# Mutating a nanobody against nicotinamide-nucleotide adenylyltransferase

The target is nicotinamide-nucleotide adenylyltransferase from the TACK group, possibly a single domain of it.

Target sequence: MRGLMMGRFQPFHLGHLKLAEQILKECDEVIIAITSSQFNYLEKDPFTAGERIEMIHNSLKDISIDMSKIFVVSLENQFNVATWASYLKSALPHFDKVYSGNDYVSMLLSDSGIHVVKPVFLDRTKFNATKIRNMIILNENWKDFVPNAVYELLIKINAKNRLTVISKTDTKPTEH

Starting nanobody, numbered sequentially along the chain: EVQLVESGGGLVQAGGSLRLSCVASGITDDLWYMAWYRQPPGNERDWVATIISRKLDYADSVKGRFTVSRDNAKNTLYLQMNSLEPEDTATYYCWDKLRQIWGQGTLVTVSS

Every structure and binding outcome here is a computed prediction, and none has been measured.

1. The first step is T28P+R99Q. In the binder's CDR1, T28 only grazes target F121, while R99 in CDR3 hydrogen-bonds through its backbone to target K126. Predicted affinity rises sharply, and this design becomes the baseline. P28 has no lasting contact and Q99 merely brushes F121, but the pose shifts, bringing binder L31 against target K18 and E21 as binder W32 leaves L17 and K18. The gain may come from this reseating, though neither mutation can be credited alone.

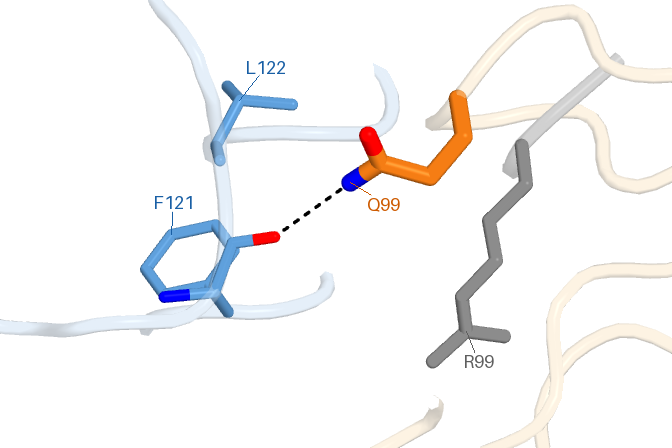
R99Q with target F121 and L122, with the old side chain in gray, the new one in orange and target residues in blue. Here and below, any dashes link polar atoms that lie close in one sampled model; only those that persist from model to model count as bonds in the text.

2. S53L changes a CDR2 serine that hydrogen-bonds to target E21. The variant is predicted to bind much more weakly, so the baseline stays. Leucine packs on target E21 and I63 but cannot form the hydrogen bond, and binder L31 loses its contacts with K18 and E21. A bulky nonpolar group is probably a poor neighbour for this carboxylate.

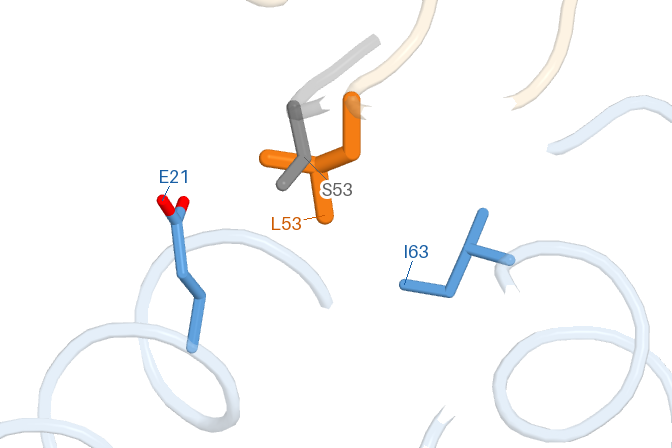
S53L with target E21 and I63.

3. Y33D+L98E alters two loops. Binder Y33 lies against target L14, L17 and K18, hydrogen-bonding to E21 and the helix backbone, while binder L98 packs on L14, K18 and F127. Predicted affinity is far lower, and the pair is dropped. No reliable pose emerges. Placing two carboxylates on a largely nonpolar patch is likely costly, because they must shed water to sit there.

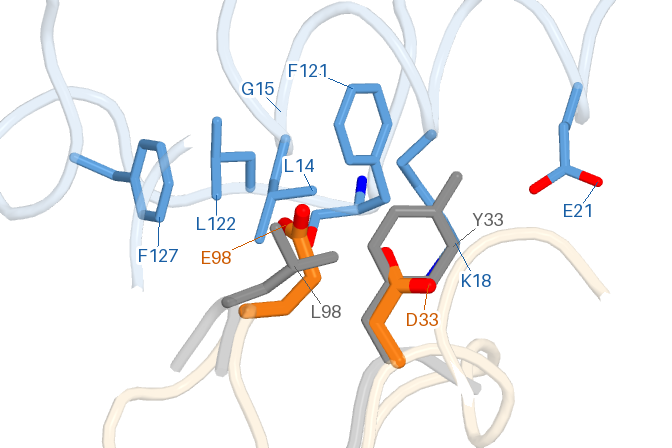
Y33D+L98E, overlaid on the baseline pose, with target L14, G15, K18, E21, F121, L122 and F127.

4. D29G+Y33L replaces the same tyrosine along with binder D29, which forms a salt bridge with target K18. The result is a much poorer predicted binder and is set aside. G29 makes no stable contact, and L33 reaches only target L14. Binder W32 returns to the helix around K18 as L31 leaves it, resembling the starting arrangement. Leucine preserves some hydrophobic contact but lacks tyrosine's reach and hydroxyl, and the missing salt bridge may add to the cost.

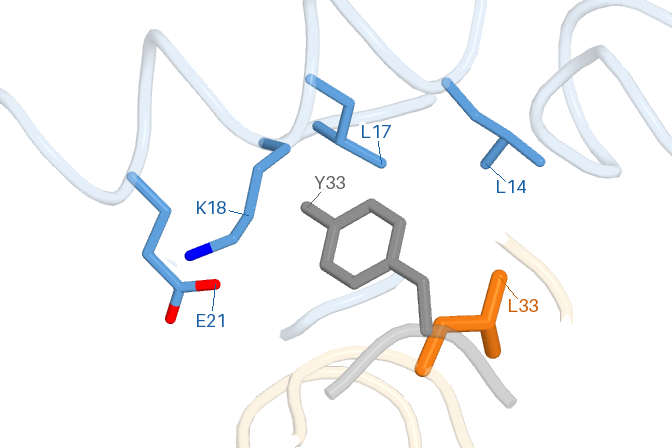
Y33L with target L14, L17, K18 and E21.

5. In D29N+K55R, binder D29 starts out paired with target K18, and K55 in CDR2 packs on target D62 and I63 with a salt bridge to D62. Predicted affinity falls, leaving the baseline unchanged. R55 keeps the bridge to D62, whereas neutral N29 loses the one to K18 and just skims target F121. Binder L31 also loses its backbone hydrogen bond to K18. The missing charge at 29 is a plausible cause, but it is not tested alone.

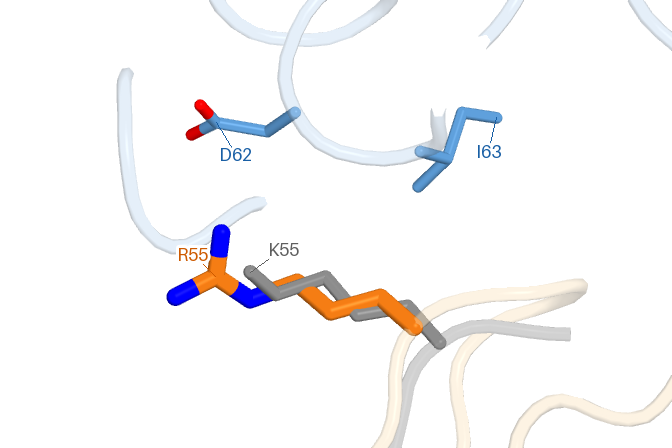
K55R with target D62 and I63.

6. Next comes I52Y+K97I. Binder I52 sits at the edge of contact with target L14, L17 and I63, and binder K97 packs on L14 while forming a salt bridge with D144. This design is predicted to bind more tightly and becomes the baseline. Y52 packs on all three hydrophobic residues and target P147, and hydrogen-bonds to the backbone of N148. I97 keeps the L14 contact without the bridge. Binder Y37, in the framework, gains a hydrogen bond to target N141, and binder D57 pairs with K143. The larger ring seems to fill space that isoleucine left open, although both mutations may contribute.

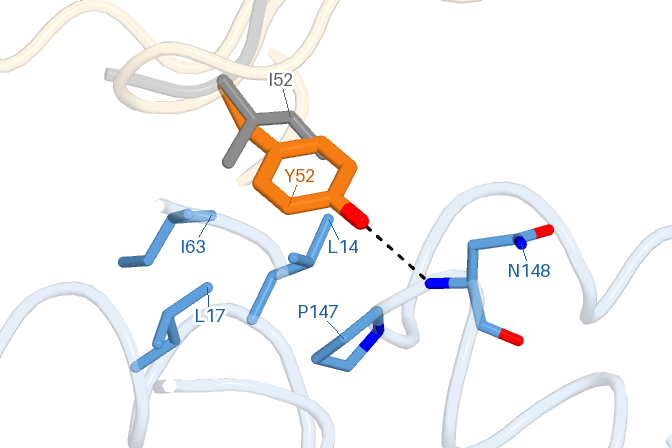
I52Y with target L14, L17, I63, P147 and N148.

7. D29I+Y33H returns to CDR1, where D29 pairs with target K18 and Y33 spans L14, L17, K18 and E21. Predicted affinity falls steeply, and neither mutation is kept. The model finds no dependable pose, so there are no new contacts to read. Isoleucine cannot form a salt bridge, and histidine, though aromatic, may be too short and polar to stand in for tyrosine.

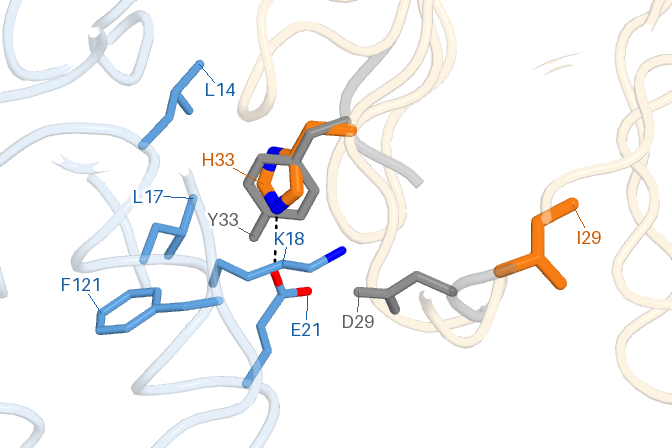
D29I+Y33H with target L14, L17, K18, E21 and F121.

8. Y52N replaces the binder tyrosine that lies among target L14, L17, I63 and P147 and bonds to the N148 backbone. The mutation is expected to hurt, so Y52 stays. Asparagine makes only glancing contact with target L14 and E21, and the links from binder Y37 to N141 and D57 to K143 disappear. As a single mutation, this is direct evidence for tyrosine over a small polar residue here, probably because the ring fills the site and steadies nearby contacts.

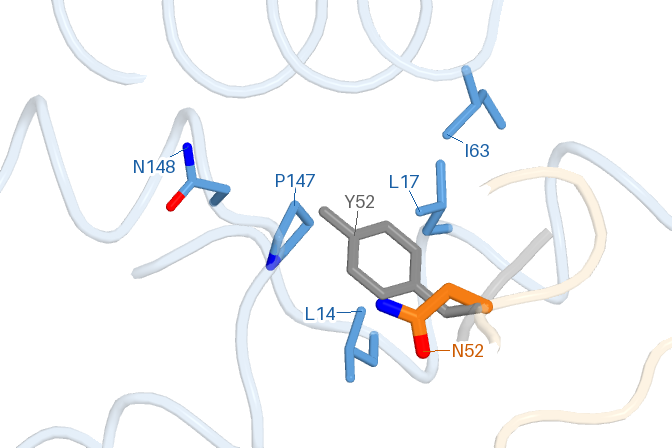
Y52N with target L14, L17, I63, P147 and N148.

9. Y33H+Q99D changes binder Y33, on the target helix from L14 to E21, and binder Q99, which rests against target R124. Predicted affinity is much lower, and the baseline holds. Aspartate might seem a natural partner for arginine, but no trustworthy pose forms to show such a pairing. Y33H is shared with step 7, making it the likelier cause, while the effect of Q99D remains unknown.

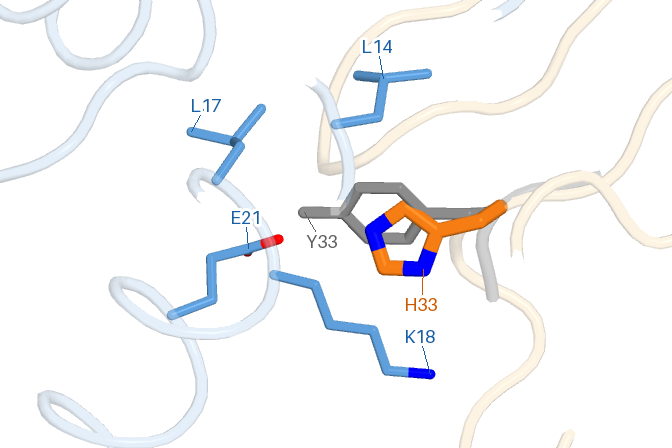
Y33H, overlaid on the baseline pose, with target L14, L17, K18 and E21.

10. D57T+I97K acts on binder D57, salt-bridged to target K143, and binder I97, packed on target L14. The pair is expected to hurt considerably and is discarded. K97 regains its bridge to target D144, but T57 has no steady partner. The pose shifts, with binder W32 again taking the place of L31 beside K18 and E21. A restored salt bridge evidently does not guarantee a gain when another is lost and the loops move.

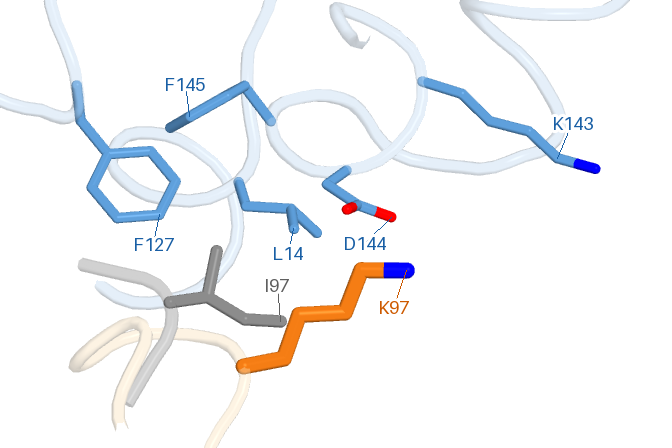
I97K with target L14, F127, K143, D144 and F145.

11. K55H changes a CDR2 lysine that, in the current baseline, rests against target N148. Predicted affinity is higher, and H55 is carried forward. Histidine packs on the same residue, while binder R54 gains contact with target I63 and binder L98 with T125. The contact at 55 does not itself explain the gain. A compact ring may simply let its neighbours settle closer.

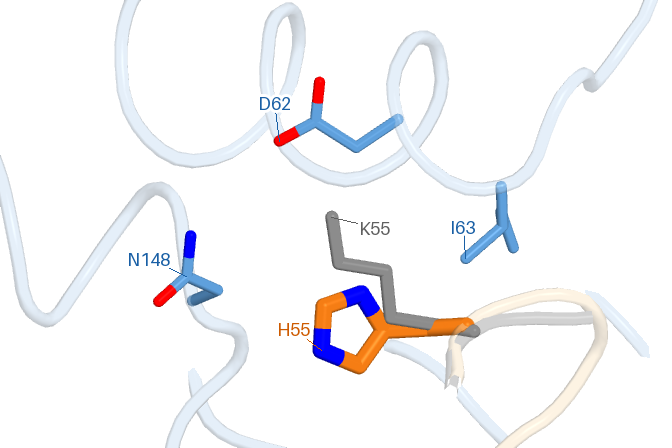
K55H with target D62, I63 and N148.

12. L31D+R54E involves binder L31, which packs along target K18, E21, Q22 and K25, and binder R54, which packs on I63 and hydrogen-bonds to its backbone. The variant is predicted to bind far more weakly and is not kept. D31 retains the backbone hydrogen bond to K18 and gains a salt bridge with K25, but it sits close to the negative charge of E21. E54 hardly reaches I63, and CDR3 loses packing on target F121, T125 and F145. Repulsion and lost packing probably outweigh the new bridge.

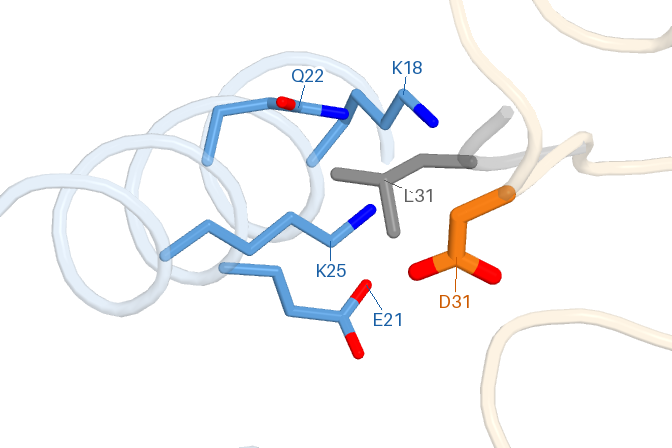
L31D with target K18, E21, Q22 and K25.

13. P28T+I97K restores two starting residues. By now binder P28 packs on target V120 and R124, and binder I97 on L14 and F145. This is a far poorer predicted binder, so P28 and I97 remain. No convincing pose is found. Together with step 10, this suggests that lysine no longer suits position 97, although losing proline's rigidity could also matter.

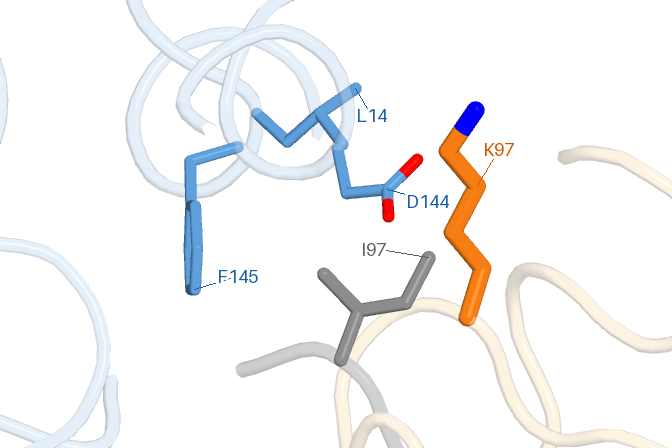
I97K with target L14, D144 and F145.

14. Y33Q+L98I changes two residues that both touch target L14 and K18. Binder Y33 also bonds to E21, while binder L98 packs on F121, T125 and F127 and shares a backbone hydrogen bond with K126. Predicted affinity falls a long way, and the baseline is retained. The pose is too uncertain to interpret. Glutamine lacks tyrosine's broad ring, and isoleucine's branching near the backbone could disturb the fit, but the two effects cannot be separated.

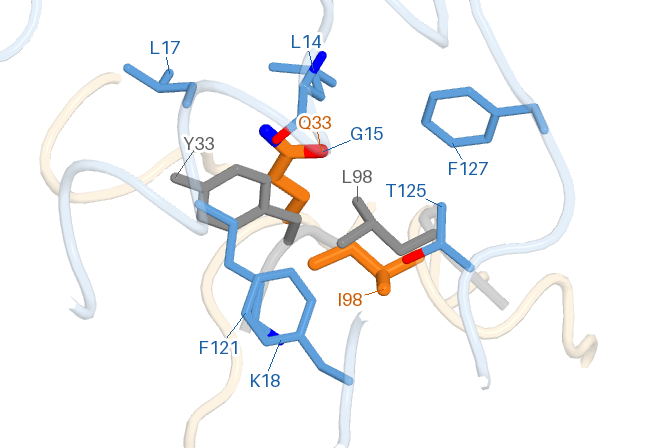
Y33Q+L98I, overlaid on the baseline pose, with target L14, G15, L17, K18, F121, T125 and F127.

15. S53D replaces the binder serine that hydrogen-bonds to target E21 and packs on I63. Predicted affinity is much lower, so serine stays. D53 puts a negative charge beside E21, and binder Y33, R54 and W95 lose packing on target L17, I63 and D144, respectively. Like leucine in step 2, aspartate cannot supply serine's hydroxyl, and here repulsion probably adds to the loss.

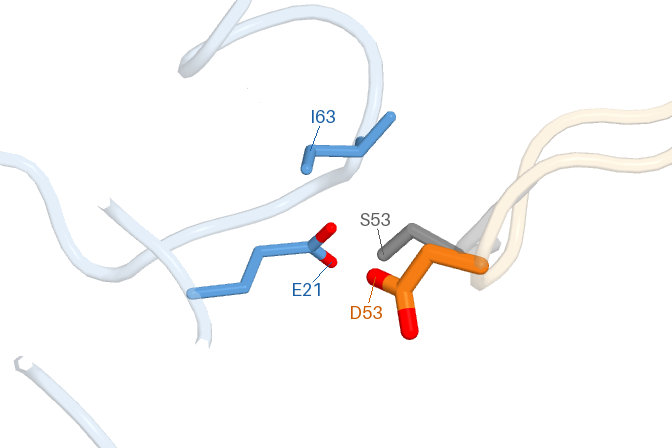
S53D with target E21 and I63.

The best design is the baseline from step 11, carrying T28P+I52Y+K55H+K97I+R99Q. It has a confidently modelled interface and is predicted to bind far more tightly than the starting nanobody.

Final sequence: EVQLVESGGGLVQAGGSLRLSCVASGIPDDLWYMAWYRQPPGNERDWVATIYSRHLDYADSVKGRFTVSRDNAKNTLYLQMNSLEPEDTATYYCWDILQQIWGQGTLVTVSS

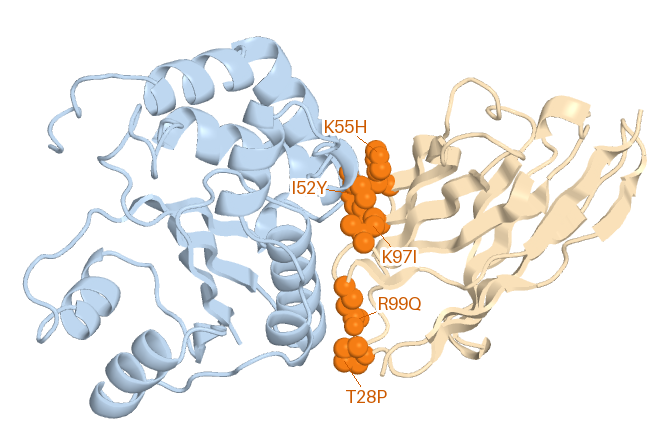
The final complex, with the target in pale blue, the binder in pale orange and side chains that differ from the start as orange spheres.

The predictions favor a binder that covers the target's hydrophobic surface around L14, L17, I63, F127 and F145. Binder Y33 and Y52 provide large rings that also hydrogen-bond, I97 and L98 add nonpolar packing, and L31 lies along the helix from K18 to K25. Every variant lacking Y33 has much lower predicted affinity, though each carries a second mutation.

Around this core, the predictions favor a small hydrogen-bond donor at binder position 53, facing target E21, and histidine over lysine at 55. They also support keeping binder P28 against target V120 and R124, and the aspartates at 29 and 57 that pair with target K18 and K143, although that evidence comes from paired mutations. The changes to avoid are shrinking either tyrosine, placing a negative charge or bulky leucine at 53 beside E21, and trading nonpolar packing at 31, 97 or 98 for charge.